The target is probable nicotinate-nucleotide adenylyltransferase from the Bacteroidota/Chlorobiota group; the sequence shown may be only one domain of it.

Target: MKTNIGLFGGAFDPIHLGHVAVVDSLLHHPELDEVWVVPTFHPSHRDKATIPFDDRVRLCETVFRDAPKVKVQALEKYLPPPSYTLKTLEFLQNEHPDYDFILCMGEDSARSLHQWFGYEQIIEKHRIFVAQRSESHKSDYDSDVRFHIEVIDHPMIDISSTESRERIVMHKALDEFLPEPVLTYLKEHPTLFH

Starting nanobody, the first parent: QVQLVETGGGLVQPGGSLRLSCTASGFISSYSFSTWYRQAPGKQRELVAVISNSGSSTNYTDSVRGRFTISRDNTKNMVYLQMNSLKPEDTAVYYCNVWLNTSWGQGTQVTVSS

Here is the predicted structure of the unmutated complex.
Amino acid sequence: MKTNIGLFGGAFDPIHLGHVAVVDSLLHHPELDEVWVVPTFHPSHRDKATIPFDDRVRLCETVFRDAPKVKVQALEKYLPPPSYTLKTLEFLQNEHPDYDFILCMGEDSARSLHQWFGYEQIIEKHRIFVAQRSESHKSDYDSDVRFHIEVIDHPMIDISSTESRERIVMHKALDEFLPEPVLTYLKEHPTLFH
Amino acid sequence: QVQLVETGGGLVQPGGSLRLSCTASGFISSYSFSTWYRQAPGKQRELVAVISNSGSSTNYTDSVRGRFTISRDNTKNMVYLQMNSLKPEDTAVYYCNVWLNTSWGQGTQVTVSS
């Protein structure tokens, strides 16, 4: 029997409670043995993350430290740039031939999945789980994407990286958007955003 | 990991009400949301309601929206689920949990039957 790993990639710039909600849903999925959180070293559409990679990794590790089935993987800094999900999957599958890697994402990522580098290779070789609310707008996905994903019912709070960064910039209340370790980090680095 | 104890279930007629209680022991992070789930016989456990640690953010699955209310009392470390206008399809074992916790309590049985 192969070990089934849910692979959840993202910039995590910073990790927010929307990301935590996705991981929680994956941890409770009967087909997944572990969830691997993979911070992106060099986001493919932009050359610069706001929070340094090592800090993004440490924040993820702190957030998930009491969840033994969650592993944070800093591997993308050791791969050639840009940080493409296909290359990460190829590396991981080569290192762990006895594992199945299931690509896991939220609604926002699923909306652009058809545009990812190596999209056709990804859907050929890997199952894809999308965490979304049951009444979600499946019609918002590319028609080919809808054929290749498996939906995980996720009636959770809708928190996005864009909204979280906007609240940081506008100095708005963050306690229902960001985990406490992230709030502490931002307090210690008040000039990081703009 | 956290231990959860659910209470308050019972047998009730359609249209009736019940209030479930959840006690958690162990460390719960200040950002961890609390959840209610339910599992009917032969079905997968499904999420019913979620509440933030402060109590200011809540959400519900569509089938219970407007009928169920999740709430909390942080001075007692308690989470509640007020269930009104109960229907036979609400019959299930109800469980509480906190985000990222994979240990489950025994649950509390809710049976809605005439």

All structures and outcomes here are computed, the outcomes coming from how a model scores the interface, and none has been measured. Residues are numbered sequentially along each chain as shown, not by an antibody scheme.

Q: L100 sits in CDR3 of the nanobody. What happens with the mutation L100F, which swaps a branched aliphatic side chain for an aromatic ring?

A: L100F scores far below the parent, so the parent stays. In the parent, L100 nestles among the target's V20, V23, D24, L27 and F64, and its own backbone hydrogen-bonds to D24. With F100, the model no longer settles on a reliable placement, so there are no new contacts to read. A likely reason is size: the ring is bulkier than leucine, and a site that suits leucine may not accommodate it.

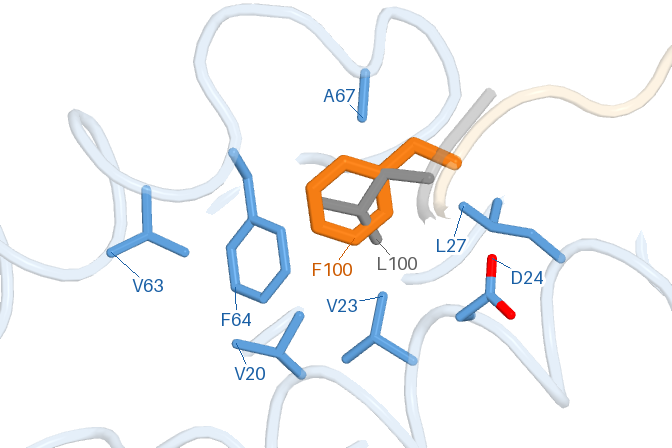
Close-up of L100F, with the old side chain in gray, the new one in orange and target residues such as V20, V23, D24, L27 and F64 in blue. In every panel, a dashed line is a polar contact in that particular model; the description keeps to bonds found in a majority of the models.

Q: Now three mutations go in together: S52D in CDR2, with V98S and L100D in CDR3. How does S52D/V98S/L100D compare with the same parent?

A: It is predicted to bind far more weakly, and the parent is kept. In the parent, S52 hydrogen-bonds to the target's E176, V98 only grazes D24, and L100 fills its largely greasy surroundings. The triple mutant has no trustworthy pose, so its contacts cannot be compared. Charge offers a plausible explanation: D52 would face the acidic E176, and D100 would put an acid among hydrophobic residues beside the acidic D24. Which mutation does the most harm remains unknown.

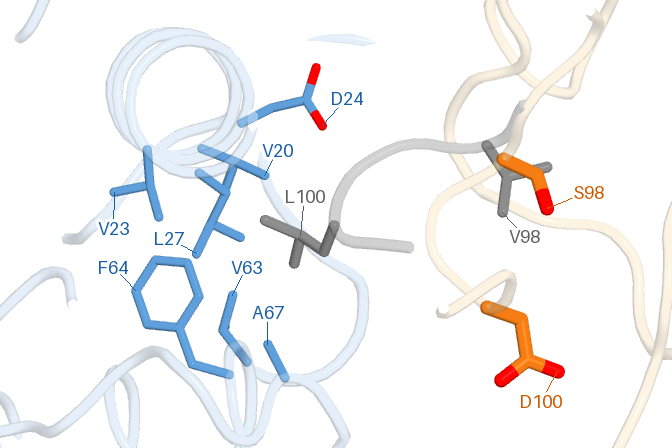
Close-up of L100D and V98S, the variant laid onto the earlier design's pose, with the target's V20, V23, D24, L27 and F64 drawn.

Q: What if S52 in CDR2 loses its side chain altogether, through S52G?

A: S52G scores about level with the parent, which remains the design to build on. S52 both hydrogen-bonds to and rests against the target's E176; G52 keeps only a glancing contact there. L100 also loses its contact with V23. Since the predicted ranking hardly moves, the S52 hydrogen bond probably contributes little by itself, perhaps because other CDR2 serines, S54, S56 and S57, also bond to E176.

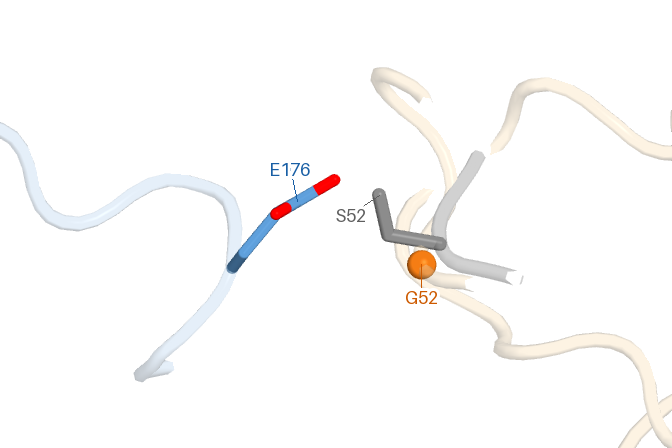
Close-up of S52G beside the target's E176.

Q: The next step joins three mutations: F33Y in CDR1, S57Y in CDR2 and W99F in CDR3. Where does F33Y/S57Y/W99F rank?

A: It ranks higher than the parent and becomes the new parent. Y33 keeps F33's packing against the target's L17 and I157, and its side chain adds a hydrogen bond to the backbone of E176. S57 gives up its hydrogen bonds to E176, but Y57 lies against I157 and F177 and bonds to the backbone of M156 and D158. F99 still meets V20, A21 and D24, trading W99's contact with L17 for one with I157. L100 loses its contact with L27. The two tyrosines plausibly help by pairing an aromatic face with a polar hydroxyl, but the three mutations arrive together, so none can claim the gain.

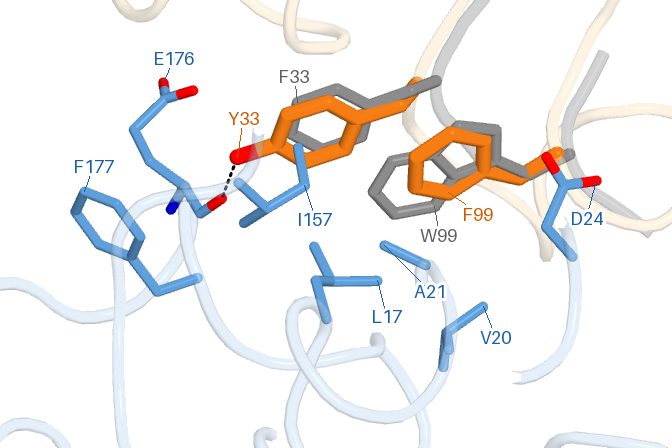
Close-up of W99F and F33Y, with the target's L17, V20, A21, D24, I157, E176 and F177 drawn.

Q: From this new parent, what does Y33R/S52A/S56R do, placing one arginine in CDR1, another in CDR2, and an alanine at position 52?

A: The model expects weaker binding, so the parent holds. R33 keeps the side-chain hydrogen bond to the backbone of the target's E176 but loses Y33's packing on L17 and I157. A52 gives up S52's hydrogen bond to E176. R56 replaces a hydrogen bond to E176 with a salt bridge, a sensible match of opposite charges, while Y57 loses its contact with F177. The lost aromatic packing at position 33 may outweigh the new salt bridge, though the combination does not prove it.

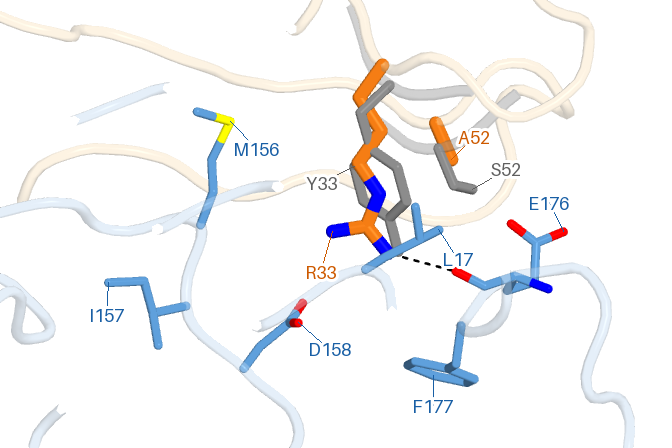
Close-up of Y33R and S52A, with the target's L17, M156, I157, D158, E176 and F177 drawn.

Q: N101 lies in CDR3. Does it matter if this neutral amide becomes an acid of similar size, N101D?

A: Yes, by the model: N101D is less likely to bind than the parent, which is retained. N101 has only light contact with the target's D24 and H28, and D101 keeps just the light contact with H28. One possible reason is that a negative charge is unwelcome near the acidic D24. Contacts this slight cannot settle the matter.

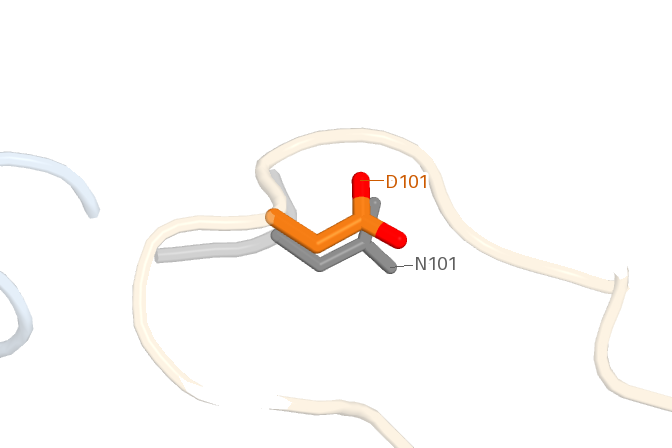
Close-up of N101D, in which no target residue is close enough to be drawn.

Q: At Y31 in CDR1, what follows from replacing the aromatic ring with a long, positively charged chain, Y31K?

A: Hardly any change: Y31K and the parent score about the same, and the parent stays. In the parent's pose, Y31 has only a faint contact with the target's L17. K31 swaps that for an equally faint one with E180. The charges are opposite, but no salt bridge forms in the model, which may be why the lysine brings no predicted gain.

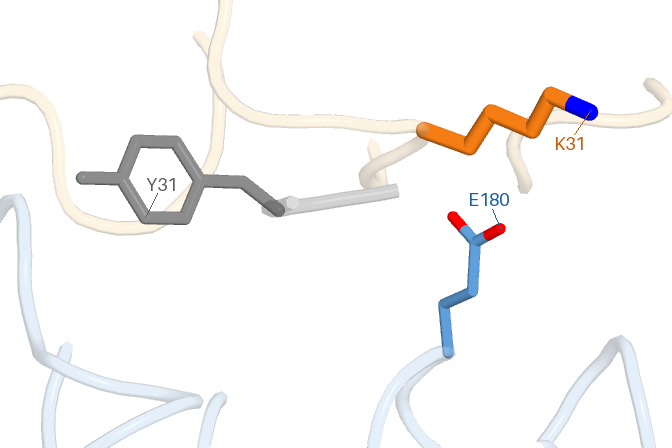
Close-up of Y31K, the old binder laid onto the new pose, with the target's E180 drawn.

Q: And if the same position takes a larger aromatic side chain instead, Y31W?

A: Y31W is predicted to strengthen binding, and it becomes the new parent. Where Y31 merely brushes L17, W31 lies against the target's L17, V63, P179, E180 and P181. Most of these are hydrophobic, so a broad aromatic surface is a natural partner for them. Because this mutation is tested alone, the predicted gain belongs to it.

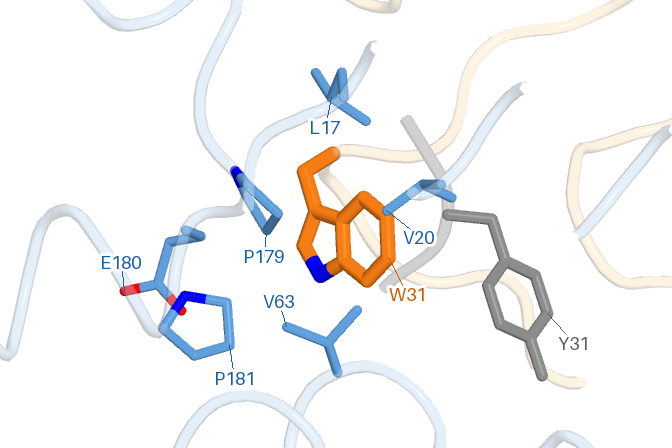
Close-up of Y31W, the old binder laid onto the new pose, with the target's L17, V20, V63, P179, E180 and P181 drawn.

Q: F27 also belongs to CDR1. How does F27L, which removes the ring but keeps a hydrophobic side chain, affect the result?

A: F27L ranks level with the parent, give or take, so the parent carries on. F27 rests against the target's D66, whereas L27 makes no lasting contact with the target. An aromatic ring beside an acidic residue is not an especially strong pairing, so losing it may cost little.

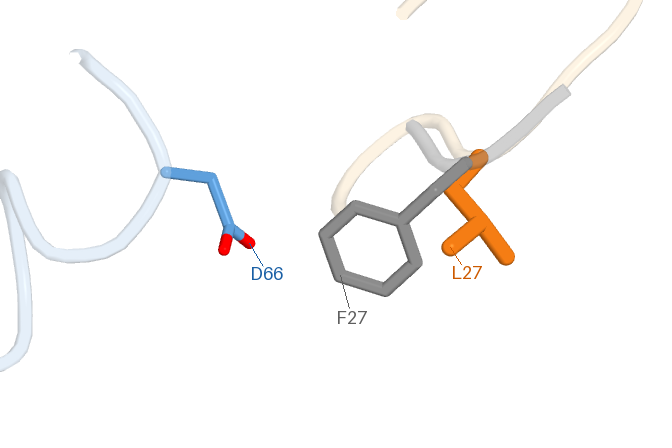
Close-up of F27L near the target's D66.

Q: Suppose F27L returns with company: Y33F, also in CDR1, and N101T in CDR3. What does F27L/Y33F/N101T do?

A: The triple mutant scores below the parent and is set aside. F33 keeps the packing on the target's L17, I157 and E176 but loses Y33's hydrogen bond to the backbone of E176. T101 gains a backbone hydrogen bond to H28, and L27 still touches D66 here. Elsewhere, D62 drops its contact with E135. As F27L is neutral alone, suspicion falls on the other two mutations. The missing tyrosine hydroxyl is a reasonable candidate, but it is not isolated from N101T.

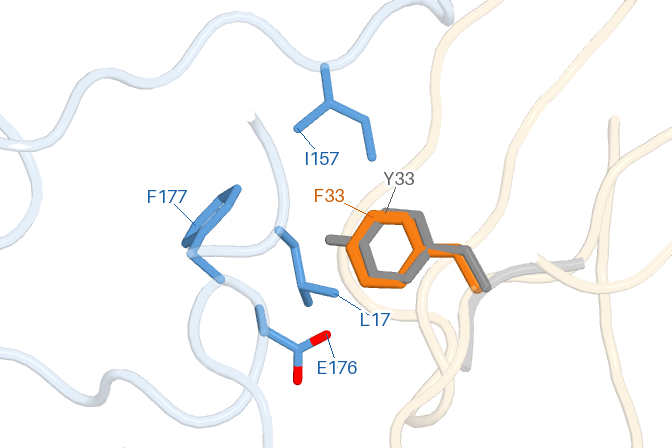
Close-up of Y33F, with the target's L17, I157, E176 and F177 drawn.

Q: Back to L100 in CDR3: can a ring that carries a hydroxyl, L100Y, work there?

A: Not in the model's view, which puts L100Y far below the parent; the parent remains. Y100 does find partners: it packs against the target's V20, V63, F64 and A67, keeps the backbone hydrogen bond to D24, and adds a side-chain bond to the backbone of V63. It loses L100's contacts with V23 and D24, and T102 comes away from L27. As with phenylalanine, the ring may simply be too big for a place that suits leucine. The added hydrogen bond does not make up for that in the prediction.

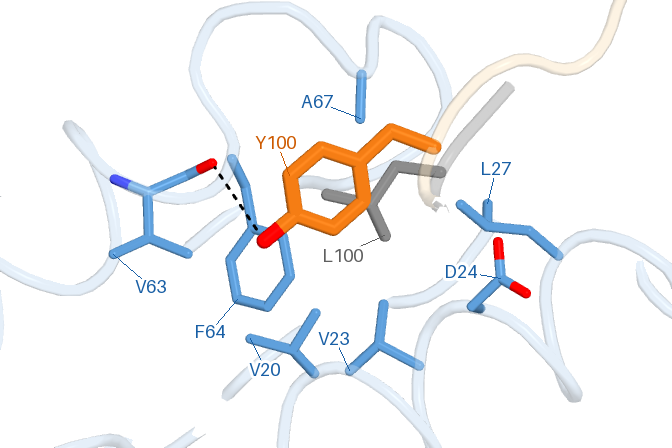
Close-up of L100Y, with the target's V20, V23, D24, L27, V63, F64 and A67 drawn.

Q: S52 in CDR2 is small. What does the large aromatic S52Y do in its place?

A: S52Y is predicted to weaken binding greatly, so the parent is unchanged. Y52 packs against the target's L17, D175 and E176 and hydrogen-bonds to the backbone of D175. In exchange, S52's bond to E176 disappears, and so does the one made by neighboring S54. The bulk of tyrosine probably disturbs a spot that suits small side chains, although the listed contacts alone do not explain so large a drop.

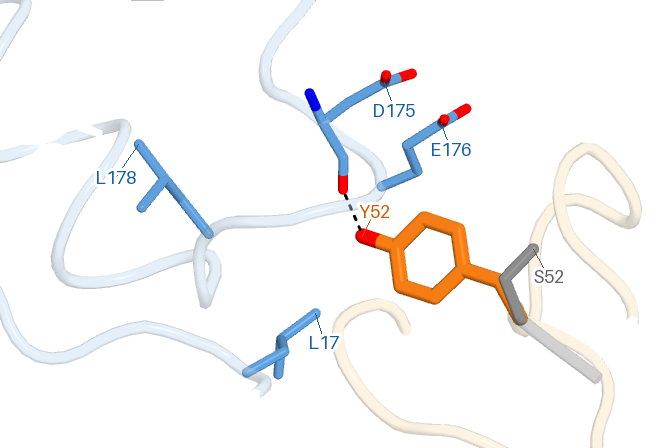
Close-up of S52Y, with the target's L17, D175, E176 and L178 drawn.

Q: Next come S52K in CDR2 and V98Y and T102L in CDR3. How does S52K/V98Y/T102L fare?

A: It is far less likely to bind, by the model, and the parent stays. K52 packs on the target's L17 and E176 and hydrogen-bonds to the backbone of D175. Y98 touches D24 as lightly as V98 does, while L102 keeps L27 and adds K69. V50 gains M156, but W31 loses V63 and P181, and S54 loses its bond to E176. The weakened W31 packing may contribute, but the three mutations cannot be separated.

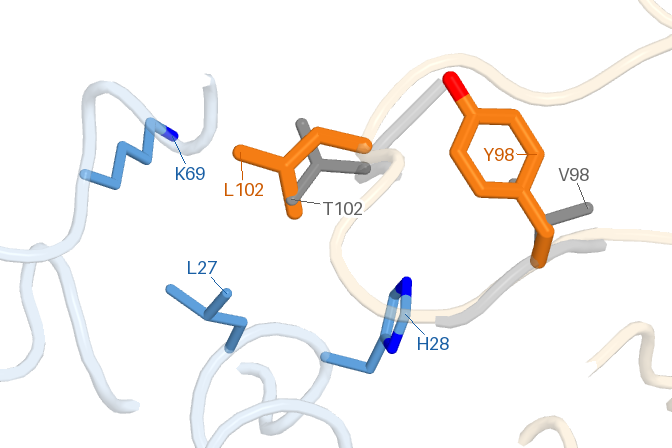
Close-up of T102L and V98Y, with the target's L27, H28 and K69 drawn.

Q: F27 is tried once more, now as the flexible, unbranched F27M. Does that change the ranking?

A: No clear change appears: F27M scores about as well as the parent, which is kept. M27, like L27 when tested alone, has no lasting contact with the target, so F27's touch on D66 is lost. The inference is the same: this contact contributes little to predicted binding.

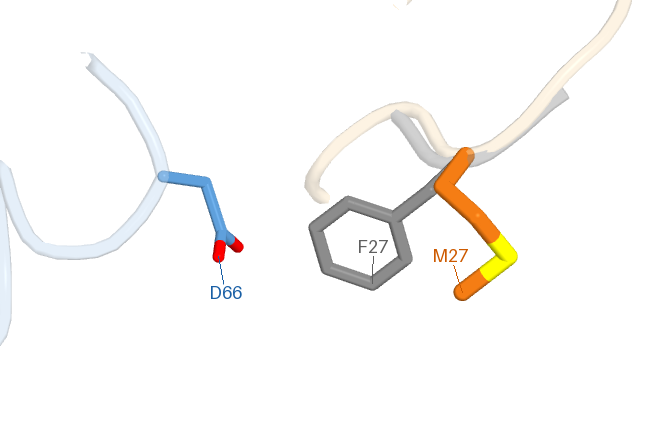
Close-up of F27M near the target's D66.

Q: N59 sits in CDR2. What does the longer, positively charged N59R bring?

A: It brings new contacts but no real shift in predicted binding, and the parent remains in place. N59's side chain hydrogen-bonds to the backbone of the target's M156. R59 gives that up, packs against M156 and forms a salt bridge with D158. The opposite charges suit each other, yet the gain and the loss seem roughly to cancel.

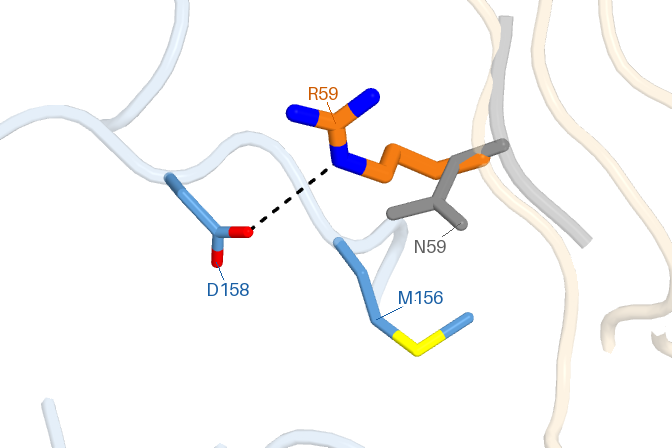
Close-up of N59R, with the target's M156 and D158 drawn.

Q: S54, another CDR2 serine, hydrogen-bonds to the target's E176. What if it becomes an acid, S54D?

A: S54D ranks lower than the parent, so the parent stands. D54 makes no lasting contact with the target, and S52 loses its own hydrogen bond to E176 as well. Like charges offer a simple reason: an aspartate would be repelled by the glutamate that the serine bonds to.

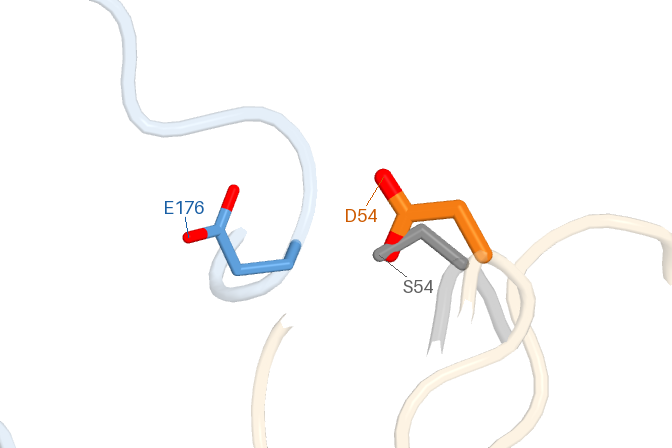
Close-up of S54D beside the target's E176.

The best design is therefore the parent that emerges from Y31W, carrying Y31W/F33Y/S57Y/W99F relative to the start. It is predicted to bind far more tightly than the starting nanobody, in a pose the model holds with confidence.

Final nanobody: QVQLVETGGGLVQPGGSLRLSCTASGFISSWSYSTWYRQAPGKQRELVAVISNSGSYTNYTDSVRGRFTISRDNTKNMVYLQMNSLKPEDTAVYYCNVFLNTSWGQGTQVTVSS

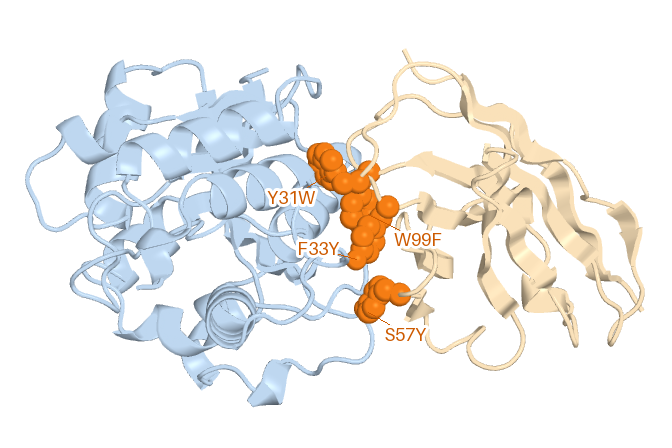
The whole final complex, with the target in pale blue, the binder in pale orange and the side chains that differ from the start, at positions 31, 33, 57 and 99, as orange spheres.

Q: What, then, does this target want from a binder?

A: The predictions favor leucine at position 100, among the target's V20, V23, D24 and F64. Phenylalanine and tyrosine each fall far behind there, and aspartate does so in company, so both large rings and acids are best avoided.

They also favor a broad aromatic at position 31. Tryptophan covers L17, V63, P179, E180 and P181, whereas lysine adds nothing. At position 33, tyrosine looks best, combining packing on L17 and I157 with a hydrogen bond to the backbone of E176; arginine and phenylalanine sit lower, but only in combinations. Y57 and F99 belong to the winning set, though their separate shares are unknown.

Around the acidic E176, small polar side chains serve well. S52 can shrink to glycine at little predicted cost, but tyrosine there is strongly disfavored, and lysine and aspartate appear only in combinations that fail badly. An acid at 54 is unfavorable, as is one at 101, near D24. A salt bridge is no guarantee of progress: R59 only breaks even, and R56 does not rescue its combination.

Some positions are forgiving. F27 tolerates leucine or methionine, and N59 tolerates arginine. The predictions thus favor spending effort on a well-fitted leucine, aromatic surface over the hydrophobic patches, and small, uncharged groups facing E176.